The target was a DUF1569 domain-containing protein from Bacteroidota.

Target sequence: MSSIFNDQDKNELLRRIEKVAPSNPAVWGKMNVNQMLSHCSEGLKMTTGALTPRRVLFPINVLGRLLKNKVLGAGEFRRNSPTAPELTITDTRDFEQEKGRLIAAVNELYAKGEAGIKEEIHPFFGKMTQKEWGILNYKHLDHHLRQFGV

Starting nanobody (VHH), numbered sequentially along the chain: QVQLVESGGGVVQTGDSLMLSCTVSGHTYSFHIDGWFRQTPRKQREFVAAIDNVYGVAIYGNSVKGRFTVSRDNAKNMVYLRMNSLKPEDTAVYFCAVYDLGIDLGLGIRVTIYWGQGTQVTVSS

Backbone model:
């Protein structure tokens, strides 16, 4: 299982992030590249506890617990269908800032290490191990990087 | 905007079967949970069933487990509730709901819930 806490996997992700360019089109979905970079940075904050989204409440959270192992299992996340088109790239300056933010967030999370992760609860999947957080973050970044052809 | 329209309600007898449909339209994210809830006058909305649109995993409220089945037709973007062995206590307005979990599995920033207008089911003695 690939993990953001594995040095080779983390370096692979960083090399792919470095290849992202302002003009890269999405292969699927309706995100632009700046939205993707920002979204990935926010996702990493969930692992560190810097972002704590509202939890899905009973009874729907039961479904989250049942789905966790399917989502974290081998294979890629299923590709999204195109959705809401209302967000637009503003300028190239935001791109370089968002790319830099994501690179910094990956390195910060890696430096904290698997053992340093204190967040125990995912808002949909429920209880998470430190190892599962590492797998989830790798799969999430891999998914979006592939979404933009890198 | 996601819009939900329920259909298939009506008046039936104890022991009958009935199938409700929910048409889901508008902008939806690729991963979501489709649910059925029901409400009688003076009571809070009760959970009936839910199913995810990717893996087809379903859960049921205790009062309907074994009698009701939730399913999806992904091609038509429709959600169904098959109700067997109906009892007078199943009389309620049935609501379709969609829990939109954001743009990808497990790391969405927001959970948004959309509701239909409801369809009446009445089970006579």
């Amino acid at each position: 299982m690939s993990s953001i806490f594995n040095d080779q996997d983390k370096n692979e992700l960083l090399r792919r992030i470095e290849k992202v360019a302002p003009s890269n089109p999405a292969v699927w979905g309706k995100m632009n590249v700046n939205q993707m970079l920002s979204h990935c940075s926010e996702g990493l904050k969930m692992t560190t506890g810097a972002l704590t989204p509202r939890r899905v409440l009973f009874p729907i959270n039961v479904l989250g617990r049942l789905l966790k192992n399917k989502v974290l299992g081998a294979g890629e996340f299923r590709r999204n269908s195109p959705t809401a088109p209302e967000l637009t790239i503003t300028d190239t300056r935001d791109f370089e800032q968002e790319k830099g933010r994501l690179i910094a967030a990956v390195n910060e999370l890696y430096a904290k290490g698997e053992a340093g992760i204190k967040e125990e609860i995912h808002p949909f999947f429920g209880k998470m191990t430190q190892k599962e957080w590492g797998i989830l973050n790798y799969k999430h970044l891999d998914h979006h990087l592939r979404q933009f052809g890198v | 905007q996601v819009q939900l329209v329920e259909s298939g309600g009506g008046v039936v007898q104890t022991g009958d079967s009935l199938m409700l449909s929910c048409t889901v339209s508008g902008h939806t994210y690729s991963f979501h949970i489709d649910g059925w809830f029901r409400q009688t006058p003076r009571k809070q909305r009760e959970f009936v069933a839910a199913i995810d649109n990717v893996y087809g995993v379903a859960i049921y409220g205790n009062s309907v487990k074994g009698r009701f089945t939730v399913s999806r037709d992904n091609a038509k973007n429709m959600v169904y509730l098959r109700m067997n062995s109906l009892k007078p206590e199943d009389t309620a307005v049935y609501f379709c709901a969609v829990y939109d979990l954001g743009i990808d599995l497990g790391l969405g920033i927001r959970v948004t819930i959309y509701w239909g207008q409801g369809t009446q089911v009445t089970v006579s003695s």

All structures were computed, and each change in binding reflects how a structure prediction model scored the variant's interface, not a measurement.

## Design 1: L101A and G108T

The CDR3 edits L101A and G108T left predicted binding about the same. Leu101 had rested against the target's Phe124 and Gly108 had grazed its Met46, whereas neither replacement held a steady contact. The pose shifted and the binder's Ile103 reached Phe124, possibly making up for the lost leucine. The starting nanobody remained the current lead.

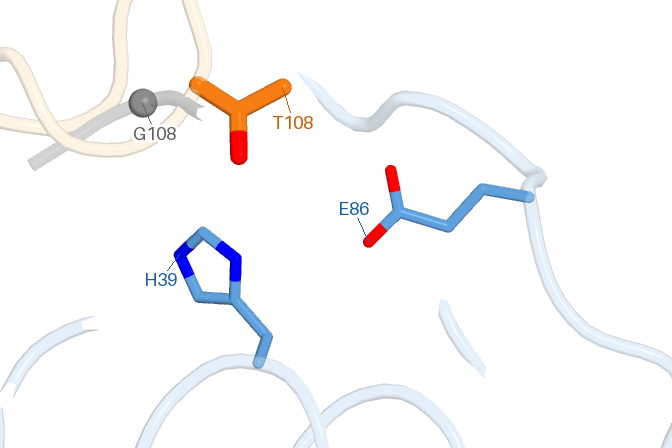
G108T near the target's His39 and Glu86, with the old side chain in gray, the new one in orange and target residues in blue. Each close-up shows one of several predicted models, with close polar atoms joined by dashes; the discussion ignores those that don't recur across predictions.

## Design 2: I103F and L105G

With I103F and L105G, both in CDR3, computed binding went up. Ile103 had lain against the target's Met31 and His39. In a shifted pose, Phe103 settled among Val71, Phe124 and Phe125 instead, and its backbone hydrogen-bonded to the target's Ser81 and Pro82. Position 105 made only glancing contacts before and after. The ring plausibly suited this aromatic patch, and glycine may have given the loop room to rearrange, though their effects could not be separated. This became the current lead.

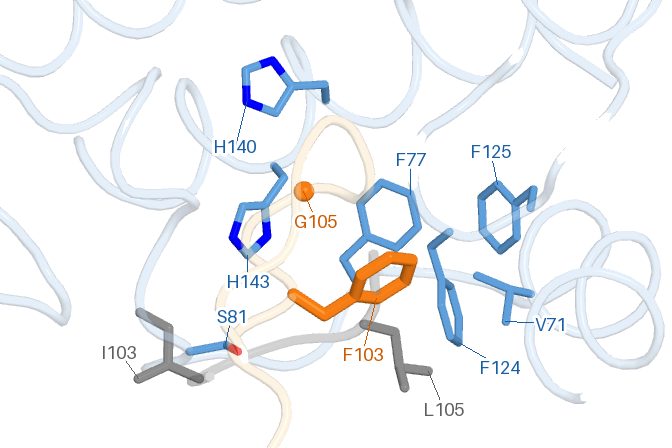
I103F and L105G with the target's Val71, Phe77, Ser81, Phe124, Phe125, His140 and His143, the old binder overlaid on the new pose.

## Design 3: I33E and V57I

Combining I33E in CDR1 with V57I in CDR2 was predicted to weaken binding greatly. Glu33 still met the target's Ile60 and Leu63, but placed a charge against these nonpolar helix residues, which was probably costly. Val57 had touched the target's Leu63, Leu66, Leu67 and Lys70, while the larger Ile57 kept only Leu66. Both edits were dropped.

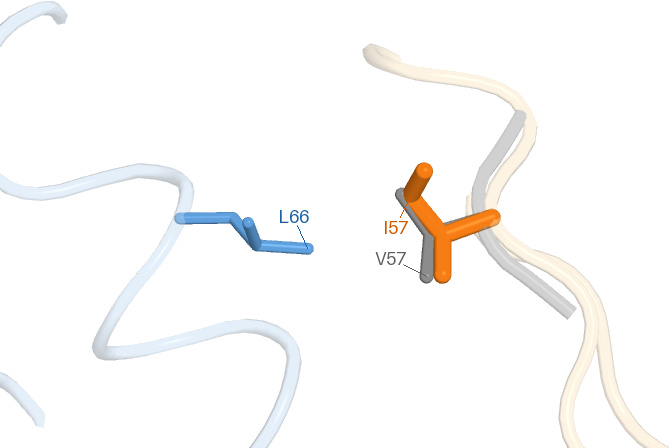
V57I beside the target's Leu66, with the old binder overlaid on the new pose.

## Design 4: F31K and G105A

Predicted affinity decreased sharply with F31K in CDR1 and G105A in CDR3. Phe31 had bridged the target's Leu67 and Phe124, a greasy site ill suited to a charge, and Lys31 lay against Ser81 instead. Ala105 made firmer contact with the target's Phe77 than glycine had, but the pose moved and the binder's Phe103 lost Val71, Ser81 and Phe124. Either edit could have unseated it, and the current lead stood.

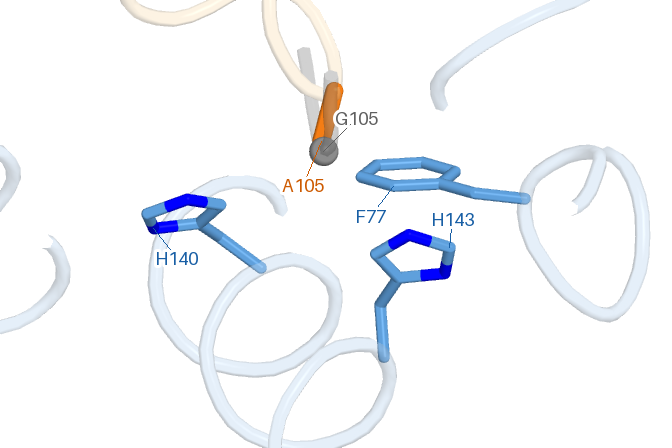
G105A with the target's Phe77, His140 and His143.

## Design 5: L101V and D104G

The predicted effect of L101V and D104G, both in CDR3, was negative. The shorter Val101 no longer reached the target's Phe124. Asp104 had hydrogen-bonded to the target's His39, His143 and His144, whereas glycine offered only a backbone bond to His140. Since design 1 had tolerated a smaller residue at 101, removing the carboxylate from the histidine cluster seemed the likelier cause. Neither edit was kept.

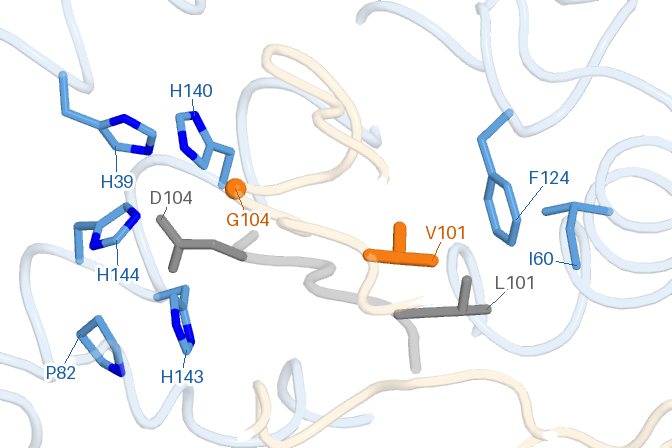
D104G and L101V with the target's His39, Ile60, Pro82, Phe124, His140, His143 and His144.

## Design 6: L101I and L107D

A design carrying L101I and L107D in CDR3 was inferior to the current lead by the score. Ile101 traded the target's Phe124 for Ile60. Leu107 had nestled against the target's Gly43, Met46, Leu136 and His140, with a backbone hydrogen bond to His122. Asp107 kept Gly43 and bonded to His39, but left the rest and sat beside the target's Glu42. Lost nonpolar contact and neighboring negative charges may both have hurt, and the design was set aside.

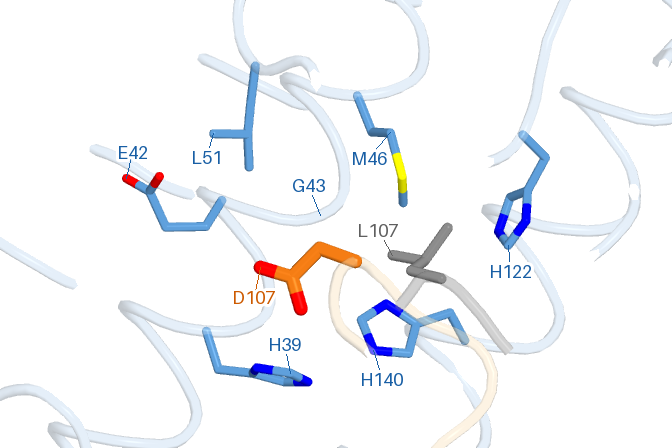
L107D with the target's His39, Glu42, Gly43, Met46, Leu51, His122 and His140.

## Design 7: L107M and G108P

Computed binding went down when CDR3 received L107M and G108P. Met107 preserved leucine's contacts with the target's Met46, Leu136 and His140, but lost Gly43 and the backbone bond to His122. Pro108, like glycine, only skimmed the target. Proline restricts the backbone and may have strained the loop, as the binder's Phe103 and Arg110 also lost hydrogen bonds. The current lead was unchanged.

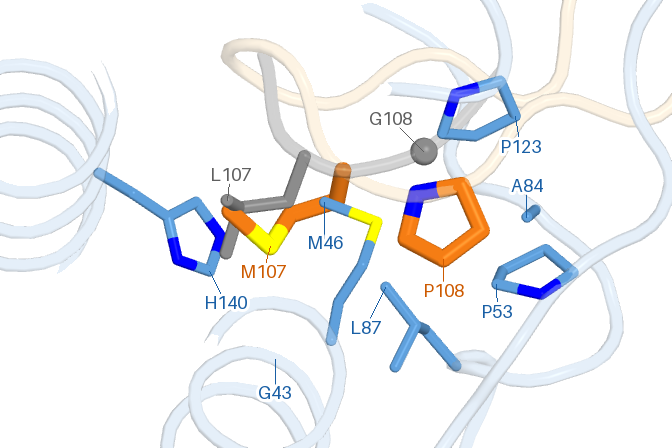
L107M and G108P with the target's Gly43, Met46, Pro53, Ala84, Leu87, Pro123 and His140.

## Design 8: S30Y and Y99M

S30Y in CDR1 and Y99M in CDR3 had a roughly neutral predicted effect. Tyr30 leaned on the target's Arg78, which serine had only brushed, but the binder's Val54 lost that same residue. Met99 covered the target's Pro59 and Ile60 as tyrosine had, suggesting that this spot did not require a ring. The edits were not carried forward.

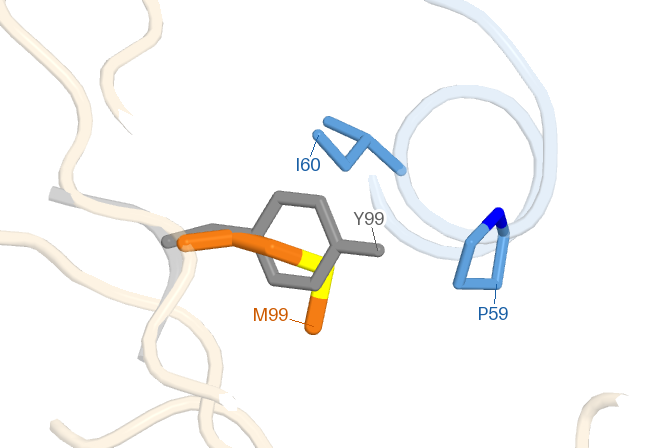
Y99M with the target's Pro59 and Ile60.

## Design 9: F31A and G108L

Predicted affinity decreased with F31A in CDR1 and G108L in CDR3. Alanine gave up the ring's contacts with the target's Leu67 and Phe124. Leu108 reached the target's Val56 and Phe124, where glycine had made no firm contact, but the binder's Phe103 lost Val71 and its bond to Pro82. As in design 4, replacing Phe31 coincided with a disturbed Phe103, hinting that one ring supported the other. The current lead was retained.

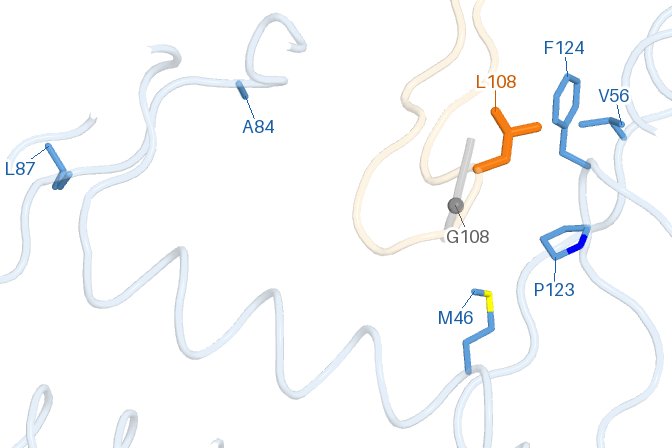
G108L with the target's Met46, Val56, Ala84, Leu87, Pro123 and Phe124.

## Design 10: Y99F and L107M

Together, the CDR3 edits Y99F and L107M were predicted to strengthen binding. Phe99 kept the target's Pro59 and Ile60 while shedding a hydroxyl that this nonpolar surface probably did not need. Met107 lost the backbone bond to His122, but held leucine's other partners and added the target's Asn137, perhaps through its longer, flexible chain. L107M had also been in design 7, so the setback there more likely came from G108P. This design became the current lead.

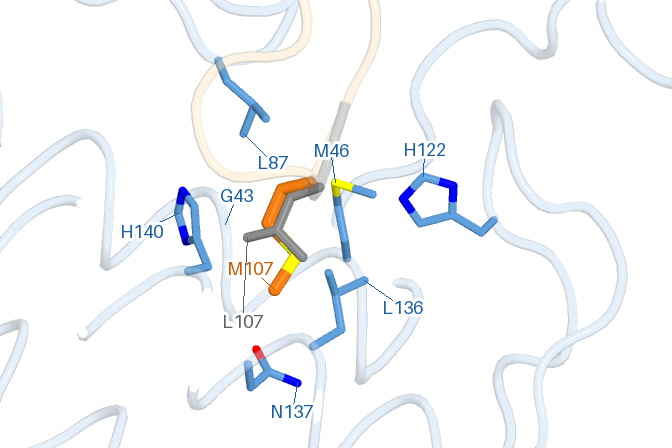
L107M with the target's Gly43, Met46, Leu87, His122, Leu136, Asn137 and His140.

## Design 11: I113D

The single CDR3 edit I113D was superior to the current lead by the score. Neither isoleucine nor aspartate made steady contact with the target, so direct contacts did not explain the result. Elsewhere, the binder's Phe103 gained Phe77, Asp104 bonded to Thr83 and Ile109 reached Pro123, while Phe99 lost Pro59. The edit may have subtly changed how the loop sat, and it was carried into the current lead.

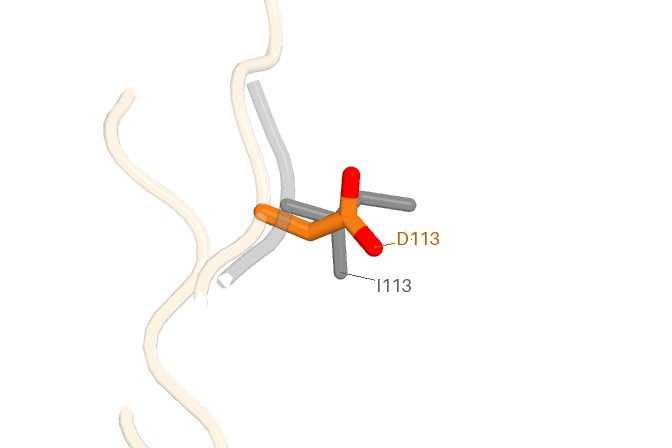
I113D, with no target residue close enough to be drawn.

## Design 12: Y29F

Computed binding held about level with Y29F in CDR1. Tyr29 had touched the target's Pro82, while phenylalanine, lacking the hydroxyl, found no steady partner. That contact apparently contributed little, and the current lead kept its tyrosine.

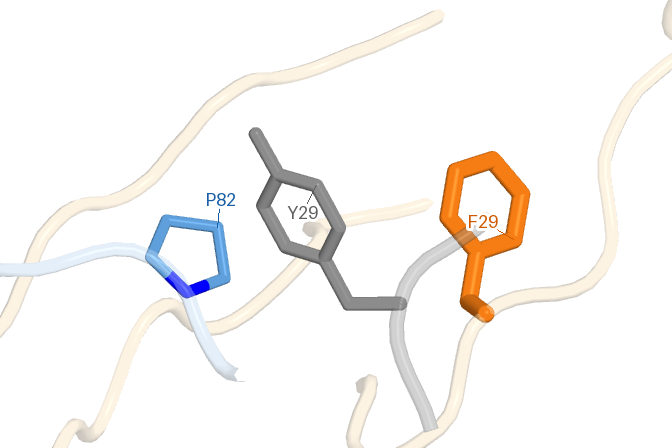
Y29F near the target's Pro82.

## Design 13: I59V and G105I

For I59V in CDR2 paired with G105I in CDR3, the predicted effect was strongly negative. Val59 retained isoleucine's contacts with the target's Val62 and Leu63. Ile105 pressed against the target's Val71 and Phe77, and the binder's Phe103 lost Phe77. Its neighbor Asp104 gained bonds to the target's histidines but lost those to Pro82 and Thr83. Together with designs 2 and 4, this suggested that a side chain at 105 crowded the loop. Both edits were discarded.

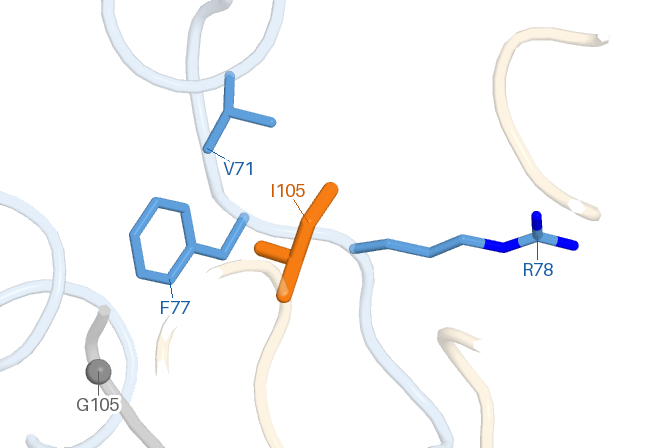
G105I with the target's Val71, Phe77 and Arg78, the old binder overlaid on the new pose.

## Design 14: D104N and G106L

D104N and G106L in CDR3 sent computed binding far down. Asp104 had bonded to the target's Pro82, Thr83 and His143, whereas the uncharged Asn104 engaged only His39. Leu106 kept glycine's backbone bond to the target's His122 and pushed in among Phe77, Phe124 and Phe125. The pose shifted and the binder's Phe103 lost Phe125 and Ser81, so leucine may have competed for the ring's space. The lost charge could also have mattered, and the current lead stayed in place.

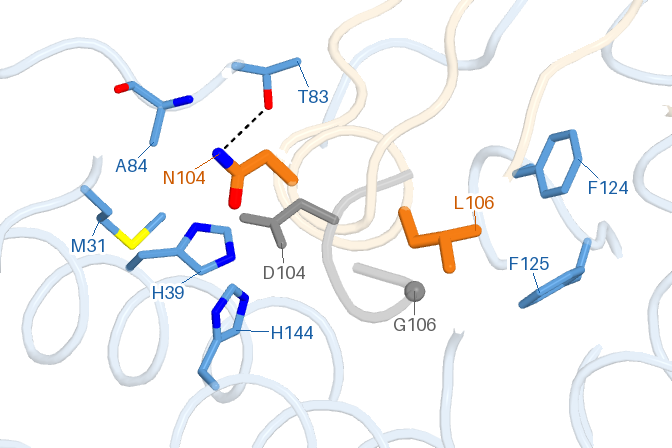
D104N and G106L with the target's Met31, His39, Thr83, Ala84, Phe124, Phe125 and His144.

## Design 15: I33R and F103H

Predicted affinity decreased steeply with I33R in CDR1 and F103H in CDR3. Ile33 had covered the target's Ile60 and Leu63, and Phe103 had sat among its Val71, Phe77, Phe124 and Phe125. The variant could not be placed with confidence, so its contacts were unknown. Both edits put polar groups at nonpolar sites, a plausible cause, and neither was kept.

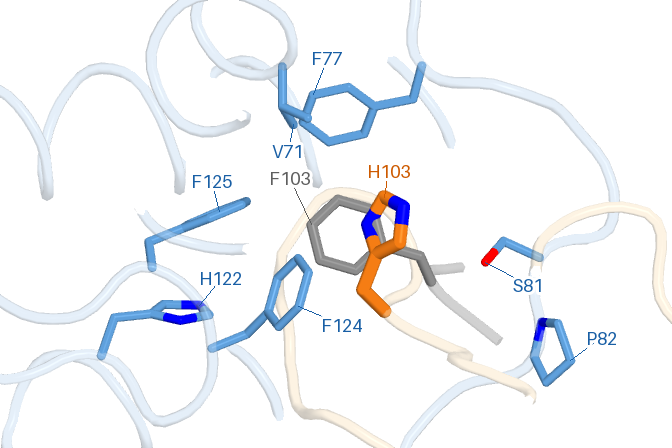
F103H with the target's Val71, Phe77, Ser81, Pro82, His122, Phe124 and Phe125.

## The final design and the target's preferences

Design 11 was the best overall, carrying Y99F, I103F, L105G, L107M and I113D. It was far superior to the starting nanobody by the score, and its interface was predicted with confidence.

Final sequence: QVQLVESGGGVVQTGDSLMLSCTVSGHTYSFHIDGWFRQTPRKQREFVAAIDNVYGVAIYGNSVKGRFTVSRDNAKNMVYLRMNSLKPEDTAVYFCAVFDLGFDGGMGIRVTDYWGQGTQVTVSS

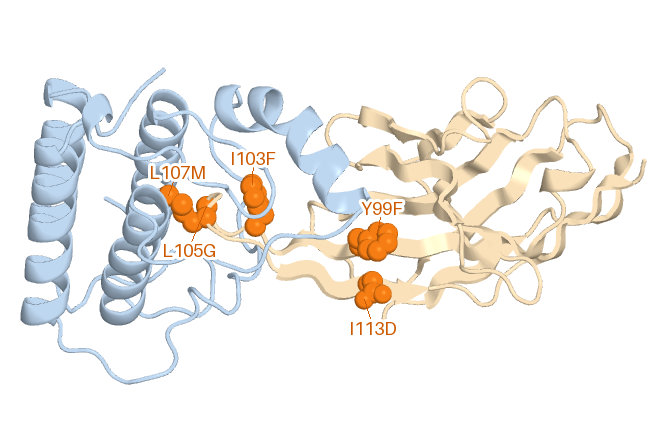
The whole final complex, with the target in pale blue, the binder in pale orange and side chains that differ from the start as orange spheres.

Most edits came in pairs, so preferences at single positions were inferences. The predictions favored nonpolar cover for the target's helical surface from Pro59 to Val71, supplied by the binder's Phe31, Ile33, Tyr55, Val57, Ile59 and Phe99. In CDR3 they favored phenylalanine at 103 for the target's Phe77, Phe124 and Phe125, aspartate at 104 for its Thr83 and histidine cluster, and methionine or leucine at 107 against its Met46, Leu136 and His140. Glycines at 105 and 106 appeared to leave room for this arrangement. Aspartate at 113 helped without a steady contact, while positions 29 and 30 seemed tolerant.

The predictions argued against charge at binder positions 31, 33 and 107, losing the ring at 31 or the carboxylate at 104, side chains at 105 or 106, and proline at 108. New contacts generally did not pay off when they came at the expense of those made by the binder's Phe103 and Asp104.